Client: How does an antibody grip a surface where exposed hydrophobic side chains sit among charged groups and open loop backbone? My target is the PRD domain of Staphylococcus aureus GlcT: IADDNVLQVIIDSLNFISNTAMNVDSKQLVVSLTDHIIFAYKRLKQNQVISNPFVMETMQLYSDAYHIAKQVIDQLNAALDVHFPEDEIGFIALHIASNTEDLSM

The starting Fv is: VH: EVQLVQSGAEVKKPGSSVKVSCKASGGSFKNYNFSWVRQAPGQGLEWMGAIIPILGKANYAQKFQGRVTITADESTSTAYMELSSLRSEDTAVYYCARSDLSSPRLEYWGQGTLVTVSS VL: NFMLTQPHSVSESPGKTVTISCTRSSGSIALNPVQWYQQRPGSAPTTVIYEDDERPSGVPDRFSGSIDSSSNSASLTISGLKTEDEADYYCQSDDSTYITLVFGGGTKLTVL

Consultant: It has to cover the greasy parts without stranding polar groups. All structures and binding changes here are computed, not measured. Numbering runs sequentially along each chain; binder residues carry VH or VL, and the rest are the target's.

Client: VH S102 hydrogen-bonds to H36 and H95, while VL Y98 contacts R43, I50 and F91. What would you expect VH S102F with VL Y98D to do to binding?

Consultant: Probably weaken it. Phenylalanine meets F91 and L94 but cannot bond to the histidines, and aspartate finds no steady partner. The pose shifts, and salt bridges to K42 and R43 disappear. Lost polar pairing may explain it, though neither replacement is isolated.

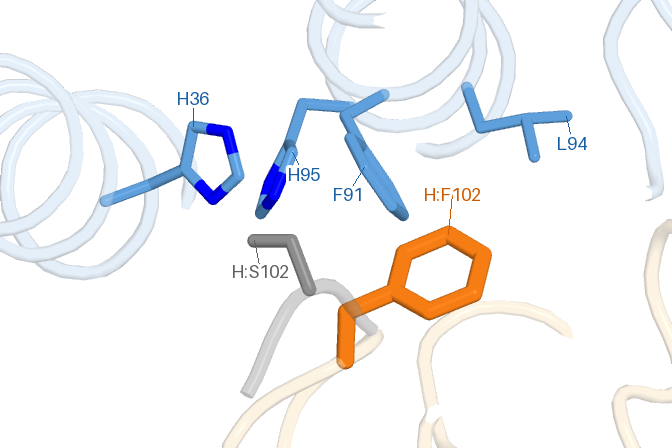
VH S102F is shown near H36, F91, L94 and H95, with the old side chain gray, the new one orange and target residues blue. Each close-up shows one of several predicted models, with close polar atoms joined by dashes; the text goes by what most predictions agree on, which may be fewer bonds.

Client: VH N31 hydrogen-bonds to S98, and VH Y32 grazes Q28. Would one expect VH N31H/Y32L to bind less well?

Consultant: Yes, weaker binding is predicted. Histidine bonds to Q28 instead, leucine makes no lasting contact, and VH D100 sits near D35. That meeting of negative charges could contribute.

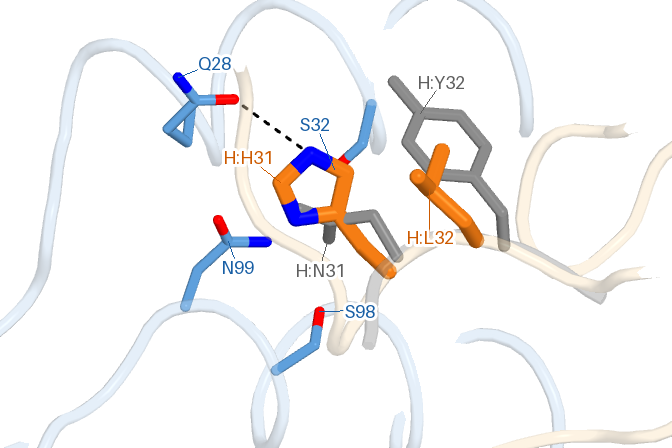
VH N31H/Y32L is shown with Q28, S32, S98 and N99.

Client: VH L55 rests against F54 and L94, and VL T97 against P53. Does VH L55N with VL T97Y improve predicted affinity?

Consultant: No, predicted affinity is far poorer. Tyrosine reaches S51 and P53, but asparagine only skims the target, and VH I52 and VH K57 lose F54. A polar amide probably disrupts this hydrophobic cluster, although tyrosine may share the blame.

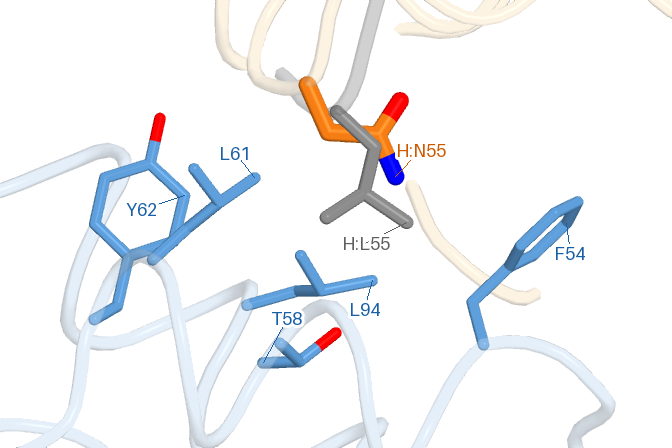
VH L55N is shown with F54, T58, L61, Y62 and L94.

Client: VH N31 bonds to S98, and VH S102 to H36 and H95. With VH N31H/S102N, would the predicted complex be more or less stable?

Consultant: Less stable, as modelled. Histidine adds hydrogen bonds to Q28, N99 and target D102. Asparagine bonds to H95 and the F91 backbone, but not H36. Serine may simply fit better; extra hydrogen bonds guarantee nothing.

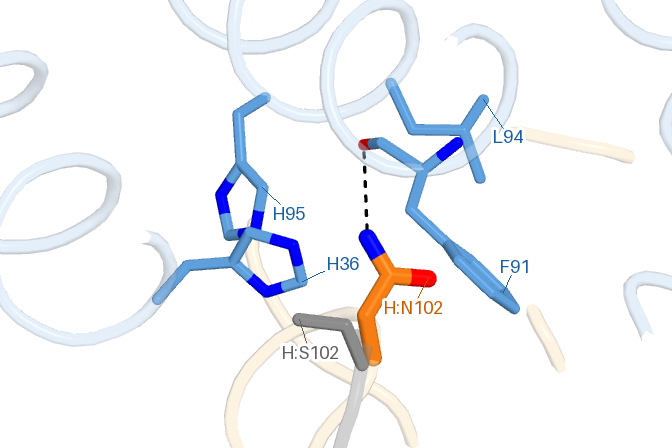
VH S102N is shown with H36, F91, L94 and H95.

Client: VL S96 touches V49 and pairs with the S51 backbone; VL Y98 contacts R43, I50 and F91. Would you expect VL S96Y/Y98L to be stronger or weaker?

Consultant: Neither; predicted binding is comparable, so the start remains the working design. The new tyrosine lies against S51, and leucine keeps only F91. The old hydrogen bond to R43 appears dispensable.

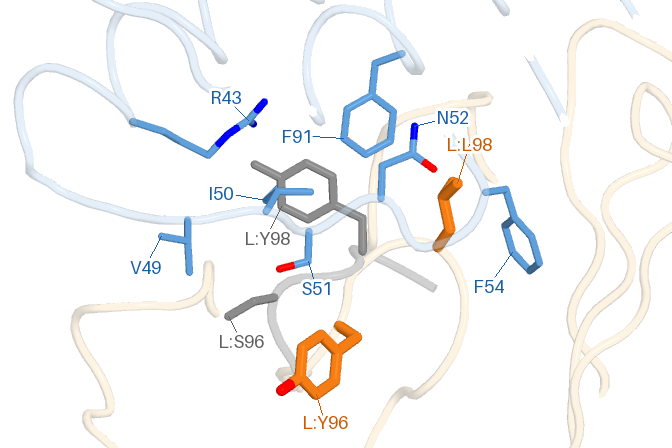
VL S96Y/Y98L is shown with R43, V49, I50, S51 and F91.

Client: VH I54 contacts Y62 and S98, and VH L101 contacts L94 and H95. What would you expect from VH I54V/L101I?

Consultant: Stronger binding is expected, and both enter the working design. Valine keeps the same contacts, including a backbone hydrogen bond to Y62, and isoleucine keeps L94. VH N31 gains a bond to N99, and VL P33 meets R43. Subtle reshaping may help these neighbours settle.

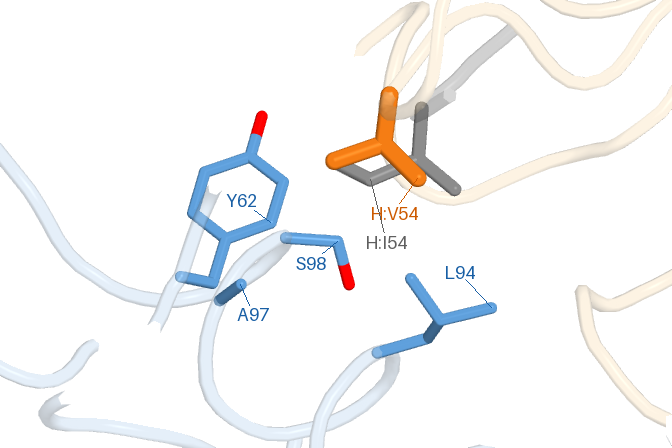
VH I54V is shown with Y62, L94, A97 and S98.

Client: VH N31 now bonds to S98 and N99, while VL D53 brushes K42. What is VH N31H with VL D53T expected to do to binding, if anything?

Consultant: Probably nothing, so neither is kept. Histidine preserves both bonds and adds packing, while threonine has no steady contact. With the aspartate already marginal, there is perhaps little to lose.

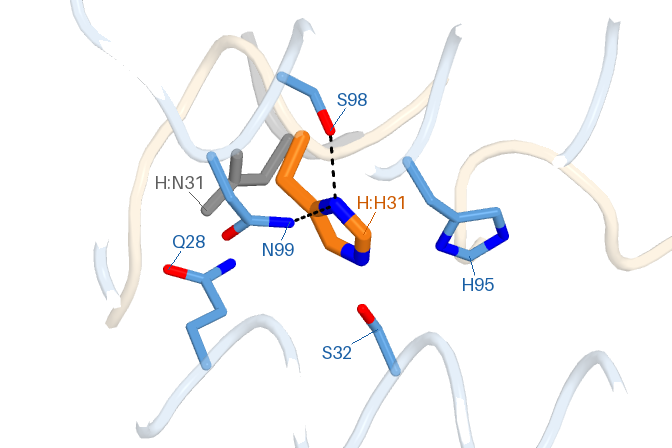
VH N31H is shown with Q28, S32, H95, S98 and N99.

Client: The VL L31 backbone bonds to Q48, and VL I99 covers P53 and F54. Would VL L31T/I99L be expected to bind less well?

Consultant: Yes, slightly weaker binding is predicted. The new leucine retains both partners, but threonine only grazes Q48 and V49. The missing backbone bond is a plausible cause.

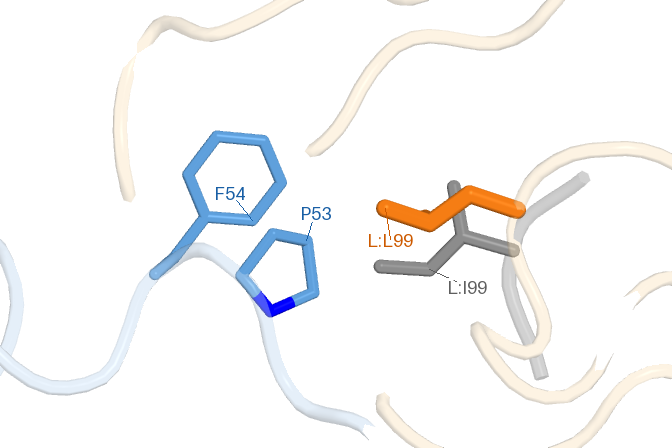
VL I99L is shown with P53 and F54.

Client: VH I101 leans on L94, and VL N32 hardly reaches Q48. Does VH I101W with VL N32Y give better predicted affinity?

Consultant: No, computed affinity is much poorer. Tryptophan contacts L94, H95 and, through its backbone, H36; tyrosine meets V49. However, VH S102 loses its H36 bond and VH N31 its S98 bond. The added bulk probably displaces well-seated neighbours.

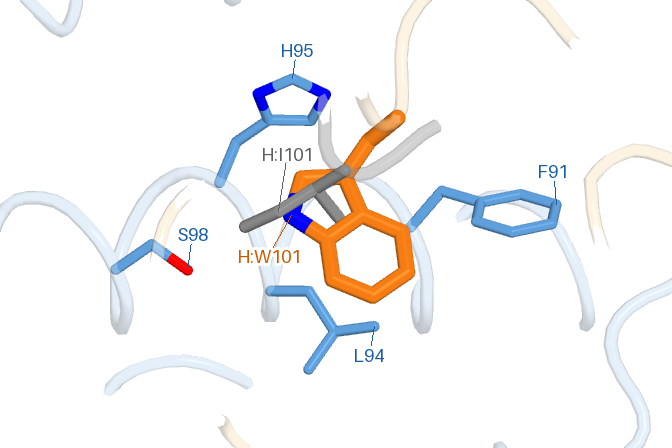
VH I101W is shown with F91, L94, H95 and S98.

Client: VH N31 bonds to S98 and N99, and VL N32 skims Q48. Would VH N31Y with VL N32Q make the modelled complex more or less stable?

Consultant: Less stable, by prediction. Glutamine stays peripheral, while tyrosine bonds to Y62. VH V54 loses its own bond there, and VH L55 loses L94, suggesting that the ring crowds their loop.

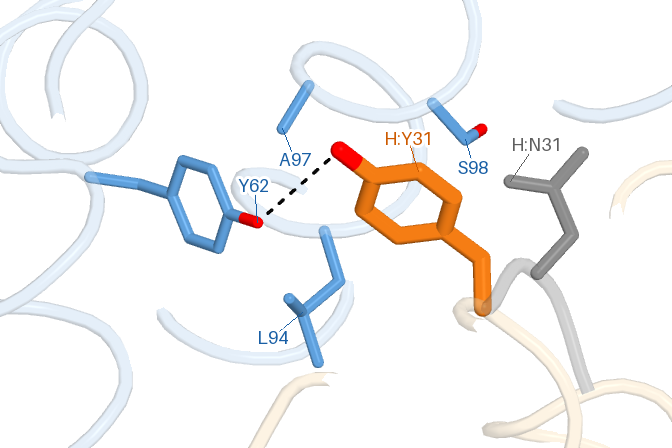
VH N31Y is shown with Y62, L94, A97 and S98, with the old binder laid onto the new pose.

Client: VH K30 touches S98, and VL I99 touches P53 and F54. Is VH K30N with VL I99M predicted to be a stronger or weaker binder?

Consultant: Neither, as modelled, and the working design stands. Both new residues largely disengage, but VL L31 and VL N32 gain bonds to the V49 backbone, which may compensate.

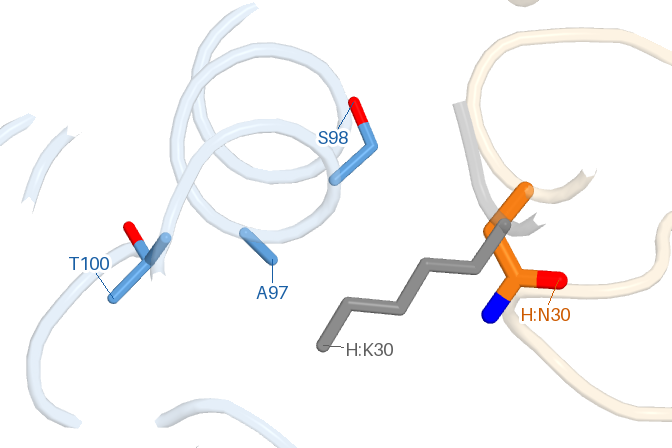
VH K30N is shown with A97, S98 and T100.

Client: Neither VH P104 nor VL D94 holds a steady contact. What would you expect from VH P104I with VL D94Q?

Consultant: Expect stronger binding, probably; both are carried forward. Each now lies against I50, and glutamine hydrogen-bonds to the S51 backbone. VL L31 engages V49, although VL T97 lets go. Recruiting idle positions to this loop likely outweighs the losses, but their shares cannot be separated.

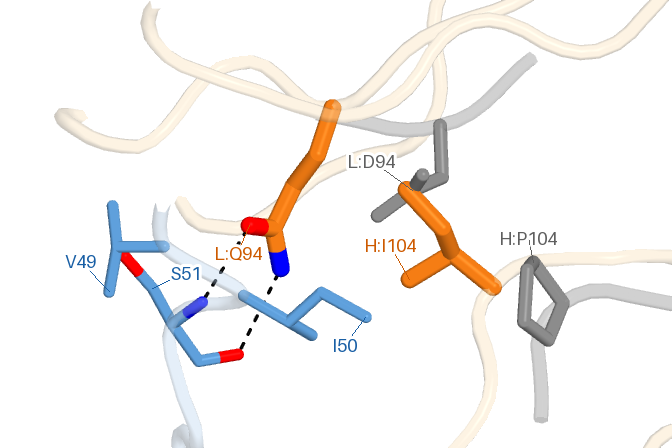
VH P104I and VL D94Q are shown with V49, I50 and S51.

Client: VH K57 rests on F54, and VL Y98 now has no steady partner. What would you expect VH K57M with VL Y98L to do to binding?

Consultant: Probably strengthen it slightly, and both join the working design. Methionine contacts F54 and E57, VH N59 gains P53, and leucine stays unengaged. An uncharged, flexible chain may better suit the edge of this hydrophobic patch.

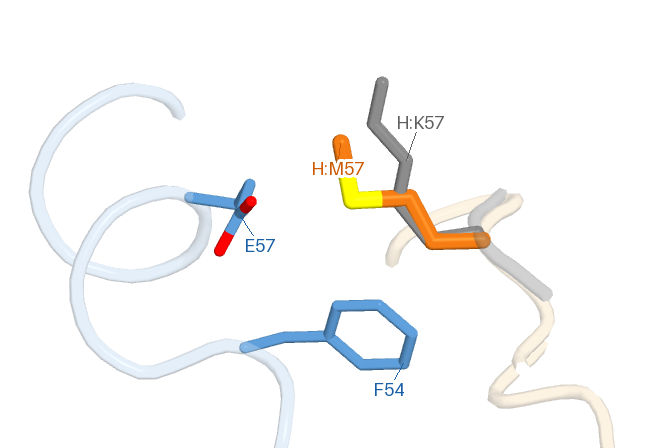
VH K57M is shown with F54 and E57.

Client: The VL A30 backbone bonds to Q48, and VL I99 lies along S51, N52 and P53. Would one expect VL A30G/I99H to bind less well?

Consultant: No, comparable binding is predicted, and neither is kept. Glycine preserves the bond, which needs no side chain. Histidine keeps P53 and bonds to S51, apparently an even trade for the lost packing.

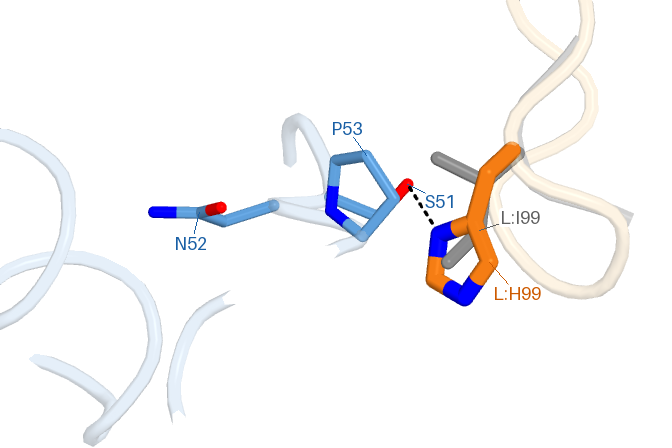
VL I99H is shown with S51, N52 and P53.

Client: Which design comes out best overall?

Consultant: The one carrying VH I54V/K57M/L101I/P104I and VL D94Q/Y98L, which is predicted to bind far better than the start, with a confidently modelled interface: VH: EVQLVQSGAEVKKPGSSVKVSCKASGGSFKNYNFSWVRQAPGQGLEWMGAIIPVLGMANYAQKFQGRVTITADESTSTAYMELSSLRSEDTAVYYCARSDISSIRLEYWGQGTLVTVSS VL: NFMLTQPHSVSESPGKTVTISCTRSSGSIALNPVQWYQQRPGSAPTTVIYEDDERPSGVPDRFSGSIDSSSNSASLTISGLKTEDEADYYCQSQDSTLITLVFGGGTKLTVL

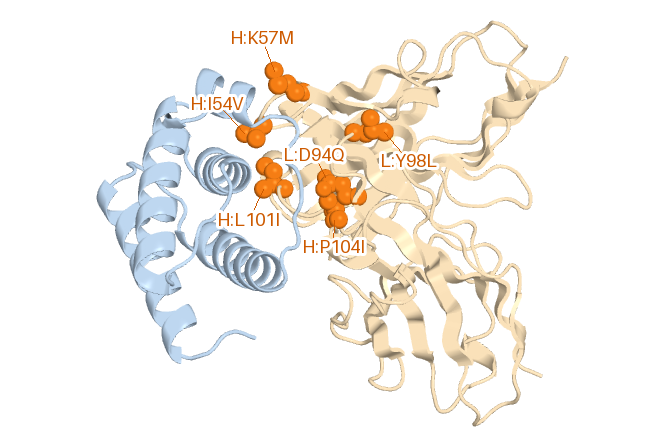
The whole final complex is shown with the target pale blue, the binder pale orange and side chains that differ from the start as orange spheres.

Client: So what does this target want from a binder?

Consultant: The predictions favor moderately sized hydrophobic side chains at VH 52, 54, 55, 57 and 101, covering F54, Y62 and L94. Beside them, they favor small hydrogen-bonding residues: VH S102 for H36 and H95, and VH N31 for S98.

Along the Q48 to S51 loop, they favor aliphatic VH I104, the neutral amide of VL Q94, and backbone bonds from VL 30 and 31. Acidic VL E51 and VL E54 pair with R43 and K42, while VL 98 and 99 tolerate some variety.

They argue against a polar residue at VH 55 and large aromatic rings at VH 31, 101 or 102. Because the replacements come in pairs, each single-position preference remains an inference.